# Shaping an antibody Fv against a phage tail protein

The target was a phage tail protein, or possibly one domain of it.

Target sequence: MSKLEREAMATYLDSTFKRVVASASWVLVGDDIEDMSVELNPDTETTKNILGQTKTRDNGYEPSMDADPFYADPDNKLYPVLRDIALERKKGDACKTLMLEVIVEDTAATNHLAYVREVIVKPQSYGGDTAGLNIPFAVSEDGKFTKGYVSAASLKTGTPEFNEGAAPASDKSTSLA

The site lay mostly on loops rich in acidic residues, alongside hydrophobic side chains from strands and a helical stretch bearing a lysine. The binder was an antibody Fv.

Starting design: VH: QVQLQESGPGLVKPSETLSLTCTVSGFSDPPPQVHWVRQAPGKGLEWLGVIYVLLPDKYNTPFTSRLTISVDTSKNQFSLKLSSVTAADTAVYYCARQRRGAADHWGQGTLVTVSS VL: EIVLTQSPDFQSVTPKEKVTITCRASQSVFKYLHWYQQKPDQSPKLLIKHATTLESGIPSRFSGSGSGTDFTLTINSLEAEDAATYYCQQFRGYPRTFGQGTKLEIK

Here is the predicted structure of the unmutated complex.
Amino acid sequence: MSKLEREAMATYLDSTFKRVVASASWVLVGDDIEDMSVELNPDTETTKNILGQTKTRDNGYEPSMDADPFYADPDNKLYPVLRDIALERKKGDACKTLMLEVIVEDTAATNHLAYVREVIVKPQSYGGDTAGLNIPFAVSEDGKFTKGYVSAASLKTGTPEFNEGAAPASDKSTSLA
Amino acid sequence: QVQLQESGPGLVKPSETLSLTCTVSGFSDPPPQVHWVRQAPGKGLEWLGVIYVLLPDKYNTPFTSRLTISVDTSKNQFSLKLSSVTAADTAVYYCARQRRGAADHWGQGTLVTVSS
Amino acid sequence: EIVLTQSPDFQSVTPKEKVTITCRASQSVFKYLHWYQQKPDQSPKLLIKHATTLESGIPSRFSGSGSGTDFTLTINSLEAEDAATYYCQQFRGYPRTFGQGTKLEIK
Repeated sequence: MSKLEREAMATYLDSTFKRVVASASWVLVGDDIEDMSVELNPDTETTKNILGQTKTRDNGYEPSMDADPFYADPDNKLYPVLRDIALERKKGDACKTLMLEVIVEDTAATNHLAYVREVIVKPQSYGGDTAGLNIPFAVSEDGKFTKGYVSAASLKTGTPEFNEGAAPASDKSTSLA
Repeated sequence: QVQLQESGPGLVKPSETLSLTCTVSGFSDPPPQVHWVRQAPGKGLEWLGVIYVLLPDKYNTPFTSRLTISVDTSKNQFSLKLSSVTAADTAVYYCARQRRGAADHWGQGTLVTVSS
Repeated sequence: EIVLTQSPDFQSVTPKEKVTITCRASQSVFKYLHWYQQKPDQSPKLLIKHATTLESGIPSRFSGSGSGTDFTLTINSLEAEDAATYYCQQFRGYPRTFGQGTKLEIK
């Protein structure tokens, strides 16, 4: 597997903030497939029973996004929602939306592995310079995910179409096609 | 060892179309994105556009009506076409691989002169 | 469009001196700014990523600082080989834009 295939990821947020996959309006965050990563923070805990036997409980992982913020300018569909969250000091469910992550392991594949998960989005500031208002925001994961795939064709259009379920076995590209 | 190399005609007549090719080696697959940048003699750098293999392409605003960039994945070649050229389009043209927002590999550049 | 304005346009400097080049953005680019070096008749070469991170293989005498709208490239103890034109570039958004350049000469 080439290094490019393992490092490529595209991330989208649902600008509707309705947390319904079927009606999501996906907006690309970041402008480079390689700019994103997720840190896995493993969590375990160890206890002893009354017989002195040691037990270790695997609490799973608490994933987090890269520390660098994302940005939404006024032309971005996320901007009005982020503006309202910031100005009205919204919290809780009003800050929750869906995130689509597309993992590109082979640029020649017709379908790419993808995940949809619930995330919390927090604007970090509002206002600023005179020429334009961009809203930096942080994304943190909270909740479960749905595994699926996105076609290469839908990625190229800028409106990815998420399909739940295992990515179909890619037909090996037929050199005669 | 990623390498990029621009090629094309050195001289183009006004009102015609400038056509350039960027050949990329050192990958088995095309890189996920390639940028085009130009530099008029004695002037600074000007970003022209980016072609993404898996995302929509983007062009600098003044060029949206004149510029087409494309990729031939079977040849690892990225092409630039700029129509209706004038003397103002005389420049050295670069292709560059961008990674994490930074252009870390550049071609050597090719001079295109627009002259009668 | 985000305009980057560099200062100075030109500077003549003595080896071993500390050199400072500034880049001012017309609106915040946060830390989404790179610095490039271009020697005569050569392609640009990446020096500093994300305002402050030194690219692999670049001498430690180069450093970058700043965020938001004001950025600085510093060359501590200038060497003769550092004679070049230096460009800042923002990648906060599209279109990508470059500063007009700062030319350094040794003398």

Binder residues are marked HC (heavy chain) or LC (light chain), and unmarked residues belong to the target. Numbering runs sequentially along each chain, without an antibody numbering scheme. All structures and outcomes here were computed, and none was measured in an experiment. Each variant was built on and compared with the baseline, the best design up to that point.

## 1. HC D57W and LC Y32F

Combining HC D57W in CDR-H2 with LC Y32F in CDR-L1 decreased predicted affinity, so the starting design remained the baseline. HC D57 had formed a salt bridge with K156, while LC Y32 had rested on Y71 and hydrogen-bonded to the P69 backbone. The substitutions removed the charge and hydroxyl suited to those polar contacts, a plausible cost, although the variant could not be placed reliably on the target.

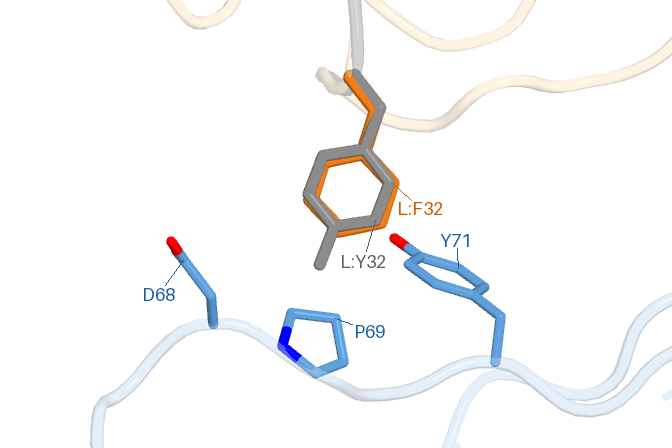
LC Y32F is overlaid on the earlier design's pose, with the old side chain gray, the new one orange and target D68, P69 and Y71 blue. Here and below, any dashes link polar atoms that lie close in one sampled model; the description keeps to bonds found in a majority of the models.

## 2. HC P32L

With HC P32L in CDR-H1, predicted affinity increased greatly, giving a new baseline. Proline had only grazed E34, whereas leucine packed against L4. Nearby, HC D29 left the like-charged D106 and hydrogen-bonded to the E5 backbone, and HC P30 reached M1. The gain probably reflected both hydrophobic packing and a better-seated loop.

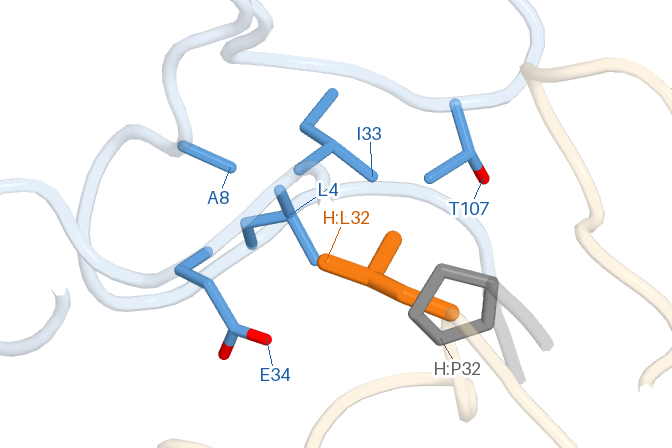
HC P32L is shown with target L4, A8, I33, E34 and T107.

## 3. HC D29R and HC L32R

The CDR-H1 pair HC D29R and HC L32R ranked lower and was dropped. HC R29 kept the bond to the E5 backbone while relieving repulsion from that glutamate. HC R32 exchanged L4 for contacts with A8 and T107 and a salt bridge to D35, and HC P30 lost M1 and L4. The lost hydrophobic packing may have outweighed the improved charge pairing.

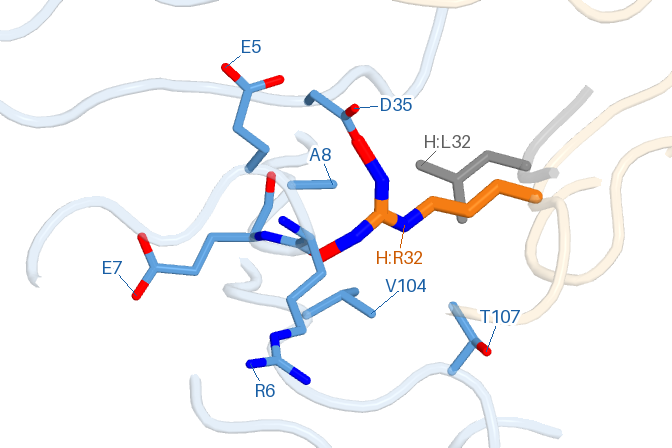
HC L32R appears among target residues including A8, D35 and T107.

## 4. HC D29R and HC P30F

HC D29R together with its loop neighbour HC P30F was predicted to bind better and became the baseline. In a shifted pose, arginine replaced an acid close to E5, formed a salt bridge with D35 and lay against E105. HC P30 had touched M1, S2 and L4; phenylalanine instead leaned on T107 and hydrogen-bonded to it through its backbone. HC L54 also gained A152 and L155. A positive charge seemed suited to this acidic patch, but neither substitution could be credited alone.

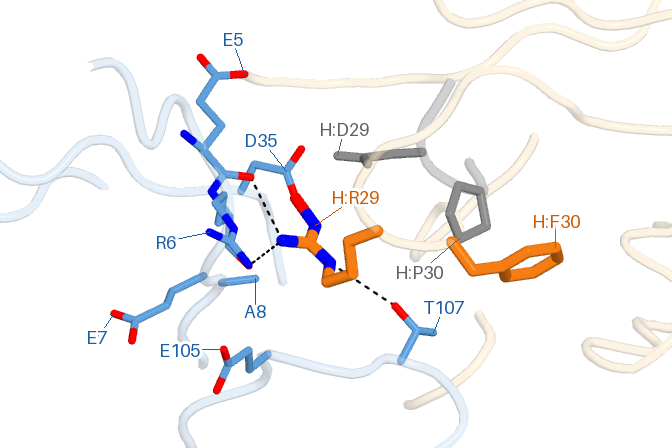
HC D29R and HC P30F are drawn near target E5, D35, E105 and T107.

## 5. HC F30P and LC F30G

The reversion HC F30P, paired with LC F30G in CDR-L1, was expected to hurt, and the baseline stood. Proline lost the backbone hydrogen bond to T107 and most of the packing there. Glycine gave up the contact LC F30 had made with N134 and only brushed Y71. Removing either ring could have contributed.

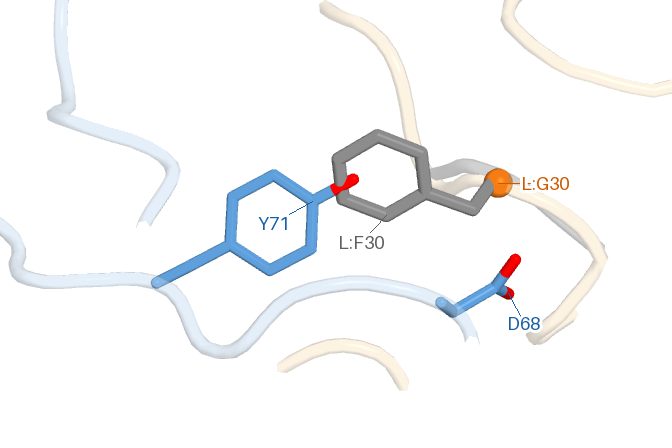
LC F30G is shown beside target D68 and Y71, with the old binder overlaid on the new pose.

## 6. HC R29Y and HC D57Q

Predicted affinity decreased sharply with HC R29Y and HC D57Q, and neither was kept. Tyrosine lay against E5 without replacing arginine's salt bridge to D35. Glutamine scarcely reached K156, which had paired with the aspartate. HC F30 also lost its bond to T107. Losing complementary charges in both CDR-H1 and CDR-H2 was a likely cause.

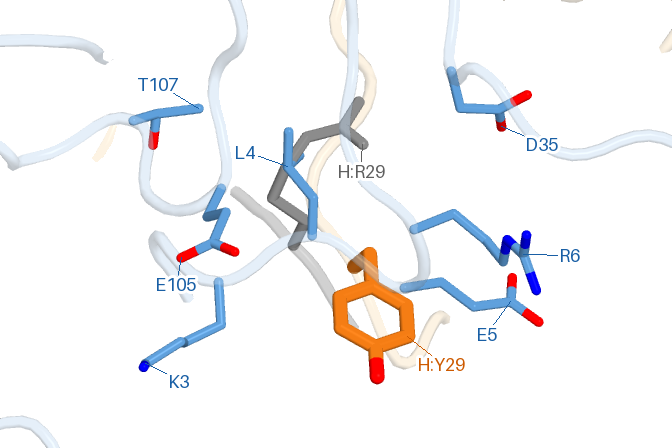
HC R29Y is pictured near target L4, E5, D35 and E105.

## 7. HC L32R and HC L55W

A variant carrying HC L32R and, in CDR-H2, HC L55W ranked far lower and was discarded. HC L32 had packed against I33, E34 and T107. HC L55 had nestled among L28, D32 and I33, with its backbone bonded to K156. Charge or bulk may have fitted these spaces poorly, but no dependable pose emerged to show how.

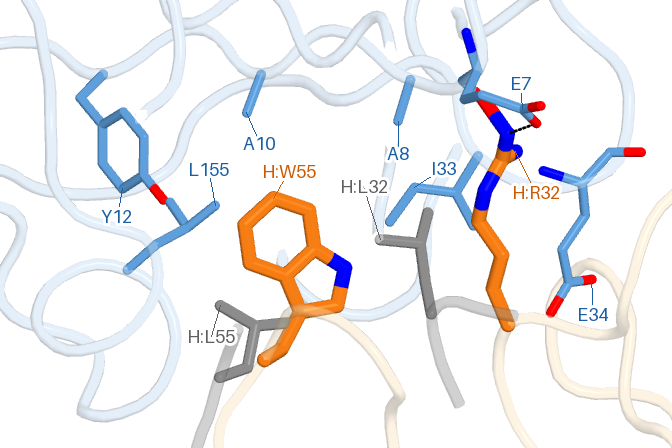
HC L55W and HC L32R appear with target residues including A8, Y12, I33 and L155.

## 8. HC R29K and HC L32K

Introducing lysines through HC R29K and HC L32K was predicted to weaken binding greatly, leaving the baseline unchanged. HC K29 only skimmed E7 and D35, without arginine's salt bridge. HC K32 touched A8 and E34 but no longer I33 or T107, and the shifted pose lacked the bond from HC F30 to T107. Positive charge alone apparently did not satisfy this acidic surface.

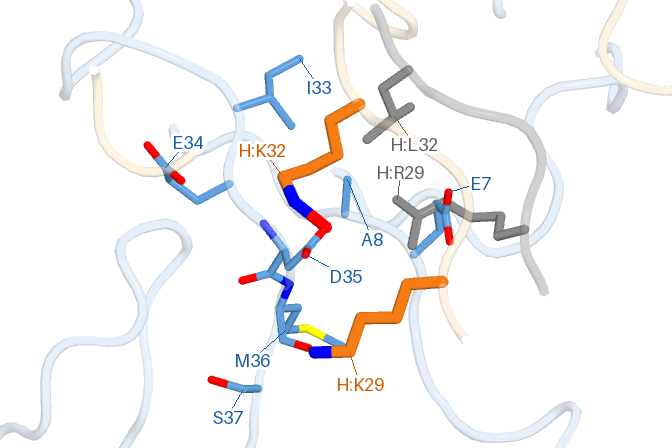
HC L32K and HC R29K are shown near target E7, A8, I33, E34 and D35.

## 9. HC P31S and HC L32K

The adjacent CDR-H1 substitutions HC P31S and HC L32K ranked much lower and were set aside. Serine hydrogen-bonded to the I33 backbone, whereas proline had merely grazed T107. Lysine, however, found no lasting partner to replace leucine's packing. The pose moved, and the links from HC R29 to D35 and HC F30 to T107 broke, probably costing more than the new bond supplied.

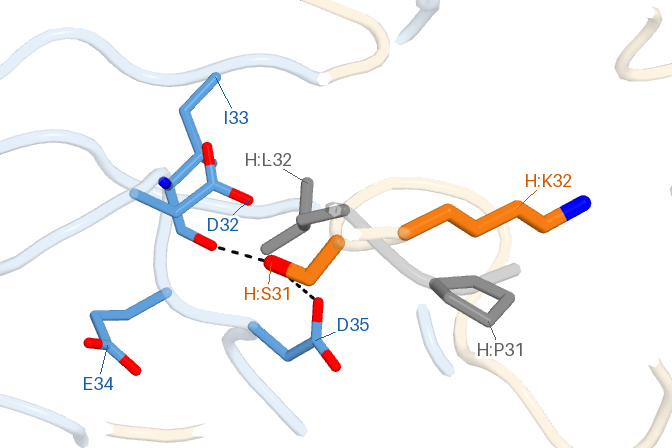
HC L32K and HC P31S appear beside target D32 through D35, with the old binder superimposed on the new pose.

## 10. HC D57N and HC R99E

With HC D57N and the CDR-H3 substitution HC R99E, the Fv was predicted to bind worse, so the baseline held. Asparagine reduced the K156 salt bridge to a hydrogen bond. HC R99 had formed salt bridges with E5 and D35, whereas glutamate placed a like charge beside D35, and the pose shifted. Both changes looked electrostatically unfavorable.

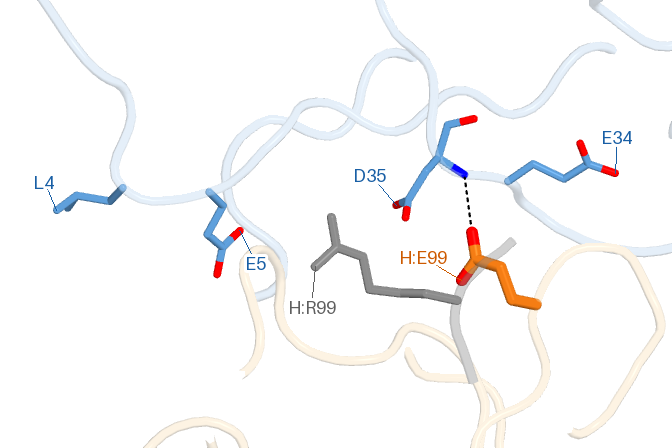
HC R99E is drawn with target L4, E5, E34 and D35.

## 11. HC L32N

On its own, HC L32N caused a large decrease in predicted affinity and was rejected. Asparagine hardly touched A8 and abandoned leucine's contacts with I33, E34 and T107. As the pose changed, HC R29 lost its salt bridge and HC F30 its backbone bond. Because asparagine is close to leucine in size but polar, this suggested that hydrophobic packing here held CDR-H1 in place.

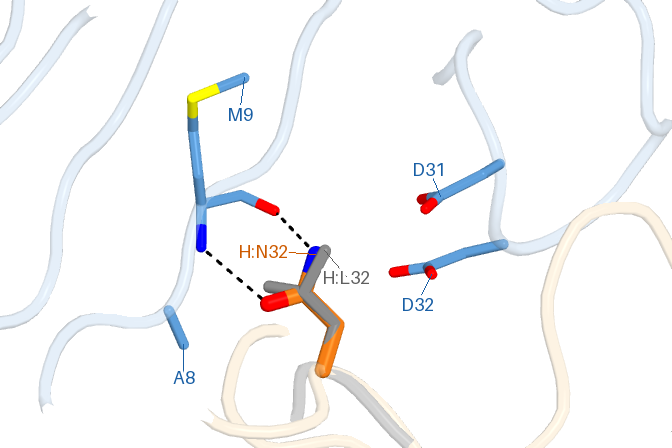
HC L32N is shown with target A8, M9, D31 and D32, with the old binder placed on the new pose.

## 12. HC R99Y and LC F30G

HC R99Y combined with LC F30G was predicted to strengthen binding, and both entered the baseline. Tyrosine kept arginine's packing against E5 and D35 without the salt bridges, and neighbouring HC Q98 gained a hydrogen bond to D32. Glycine lost the N134 contact and made no stable replacement. These contacts only partly explained the gain, but suggested that neither the charge of HC R99 nor the ring of LC F30 was essential.

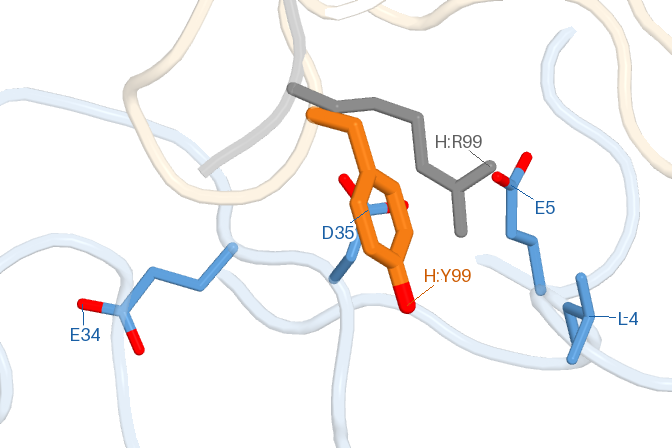
HC R99Y is pictured with target L4, E5, E34 and D35.

## 13. HC F30I and LC F91W

Pairing HC F30I with LC F91W in CDR-L3 was expected to hurt considerably, and the variant was dropped. Isoleucine kept neither the packing nor the backbone bond at T107. LC F91 had rested on L51, while tryptophan only brushed D32. The pose shifted, separating HC L32 from A8 and HC V53 from T107. As in variant 5, a loosened hold on T107 was a possible cause.

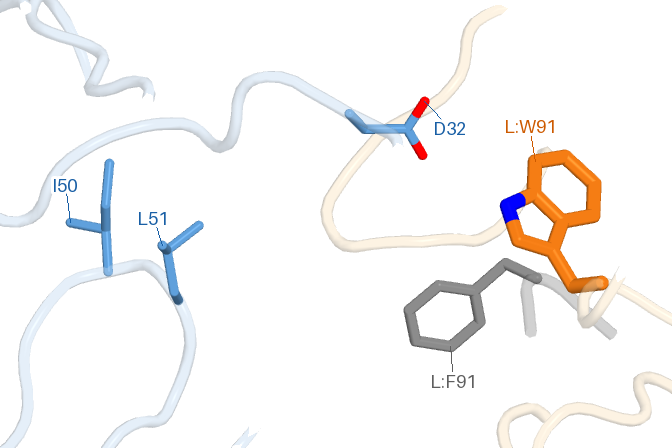
LC F91W is shown with target D32, I50 and L51.

## 14. HC R29L and HC F30L

The variant with HC R29L and HC F30L was predicted to bind far worse and was not carried forward. HC L29 lay against D106 and T107 but could not form arginine's salt bridge to D35. HC L30 still touched T107, though without the backbone bond, and the altered pose drew HC L54 away from A152. Hydrophobic contact alone seemed a poor replacement for those specific polar interactions.

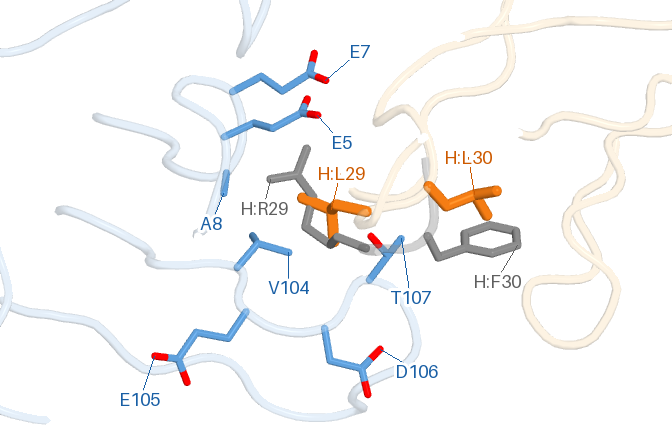
HC R29L and HC F30L appear near target E105, D106 and T107.

## 15. HC Q33A and LC F91W

HC Q33A in CDR-H1, together with LC F91W, increased predicted affinity, and both were kept. Glutamine had only grazed D32 and I33, so little was lost when alanine made no persistent contact. Tryptophan traded phenylalanine's packing on L51 for a hydrogen bond to D32, which its ring NH can donate. HC Y52 gained I33, and LC Y94 moved its hydrogen bond from D32 to the D31 backbone. The contrast with variant 13 suggested that tryptophan's fit depended on the accompanying substitution.

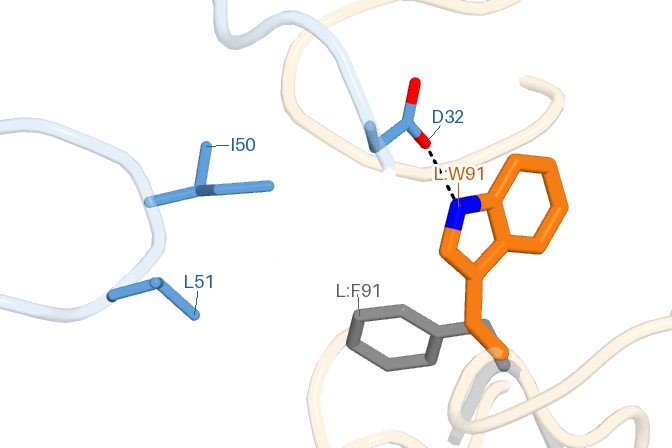
LC F91W is drawn beside target D32, I50 and L51.

## What this target wants from a binder

Variant 15 was the best design overall and was predicted to bind far better than the start, with a confidently modelled interface. It carried HC D29R, HC P30F, HC P32L, HC Q33A, HC R99Y, LC F30G and LC F91W.

Final design: VH: QVQLQESGPGLVKPSETLSLTCTVSGFSRFPLAVHWVRQAPGKGLEWLGVIYVLLPDKYNTPFTSRLTISVDTSKNQFSLKLSSVTAADTAVYYCARQYRGAADHWGQGTLVTVSS VL: EIVLTQSPDFQSVTPKEKVTITCRASQSVGKYLHWYQQKPDQSPKLLIKHATTLESGIPSRFSGSGSGTDFTLTINSLEAEDAATYYCQQWRGYPRTFGQGTKLEIK

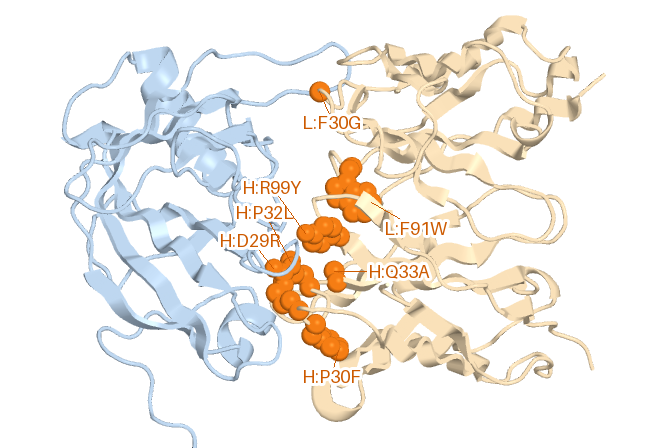
The whole final complex shows the target in pale blue, the binder in pale orange and side chains that differ from the start as orange spheres.

In CDR-H1, the predictions favored arginine at HC 29 to pair with D35, an aromatic ring at HC 30 against T107, and a hydrophobic leucine at HC 32 against A8 and I33. The evidence was clearest at HC 32, the only position changed in isolation.

In CDR-H2, the favored designs kept HC L54 and HC L55 on the hydrophobic surface around L28, I33, V104 and L155. They held K156 through backbone hydrogen bonds and an acid at HC 57. The acidic D32 was met by hydrogen-bonding side chains, HC Y52, HC Q98 and LC W91, and by the positive LC R96. Nearby, HC Y99 and HC R100 lay against D35. Small residues were tolerated at HC 33 and LC 30.

The predictions disfavored polar or charged residues at HC 32. They also went against variants that replaced HC R29 or HC F30, enlarged HC L55, neutralized HC D57 or put an acid at HC 99, although those lessons all came from paired substitutions.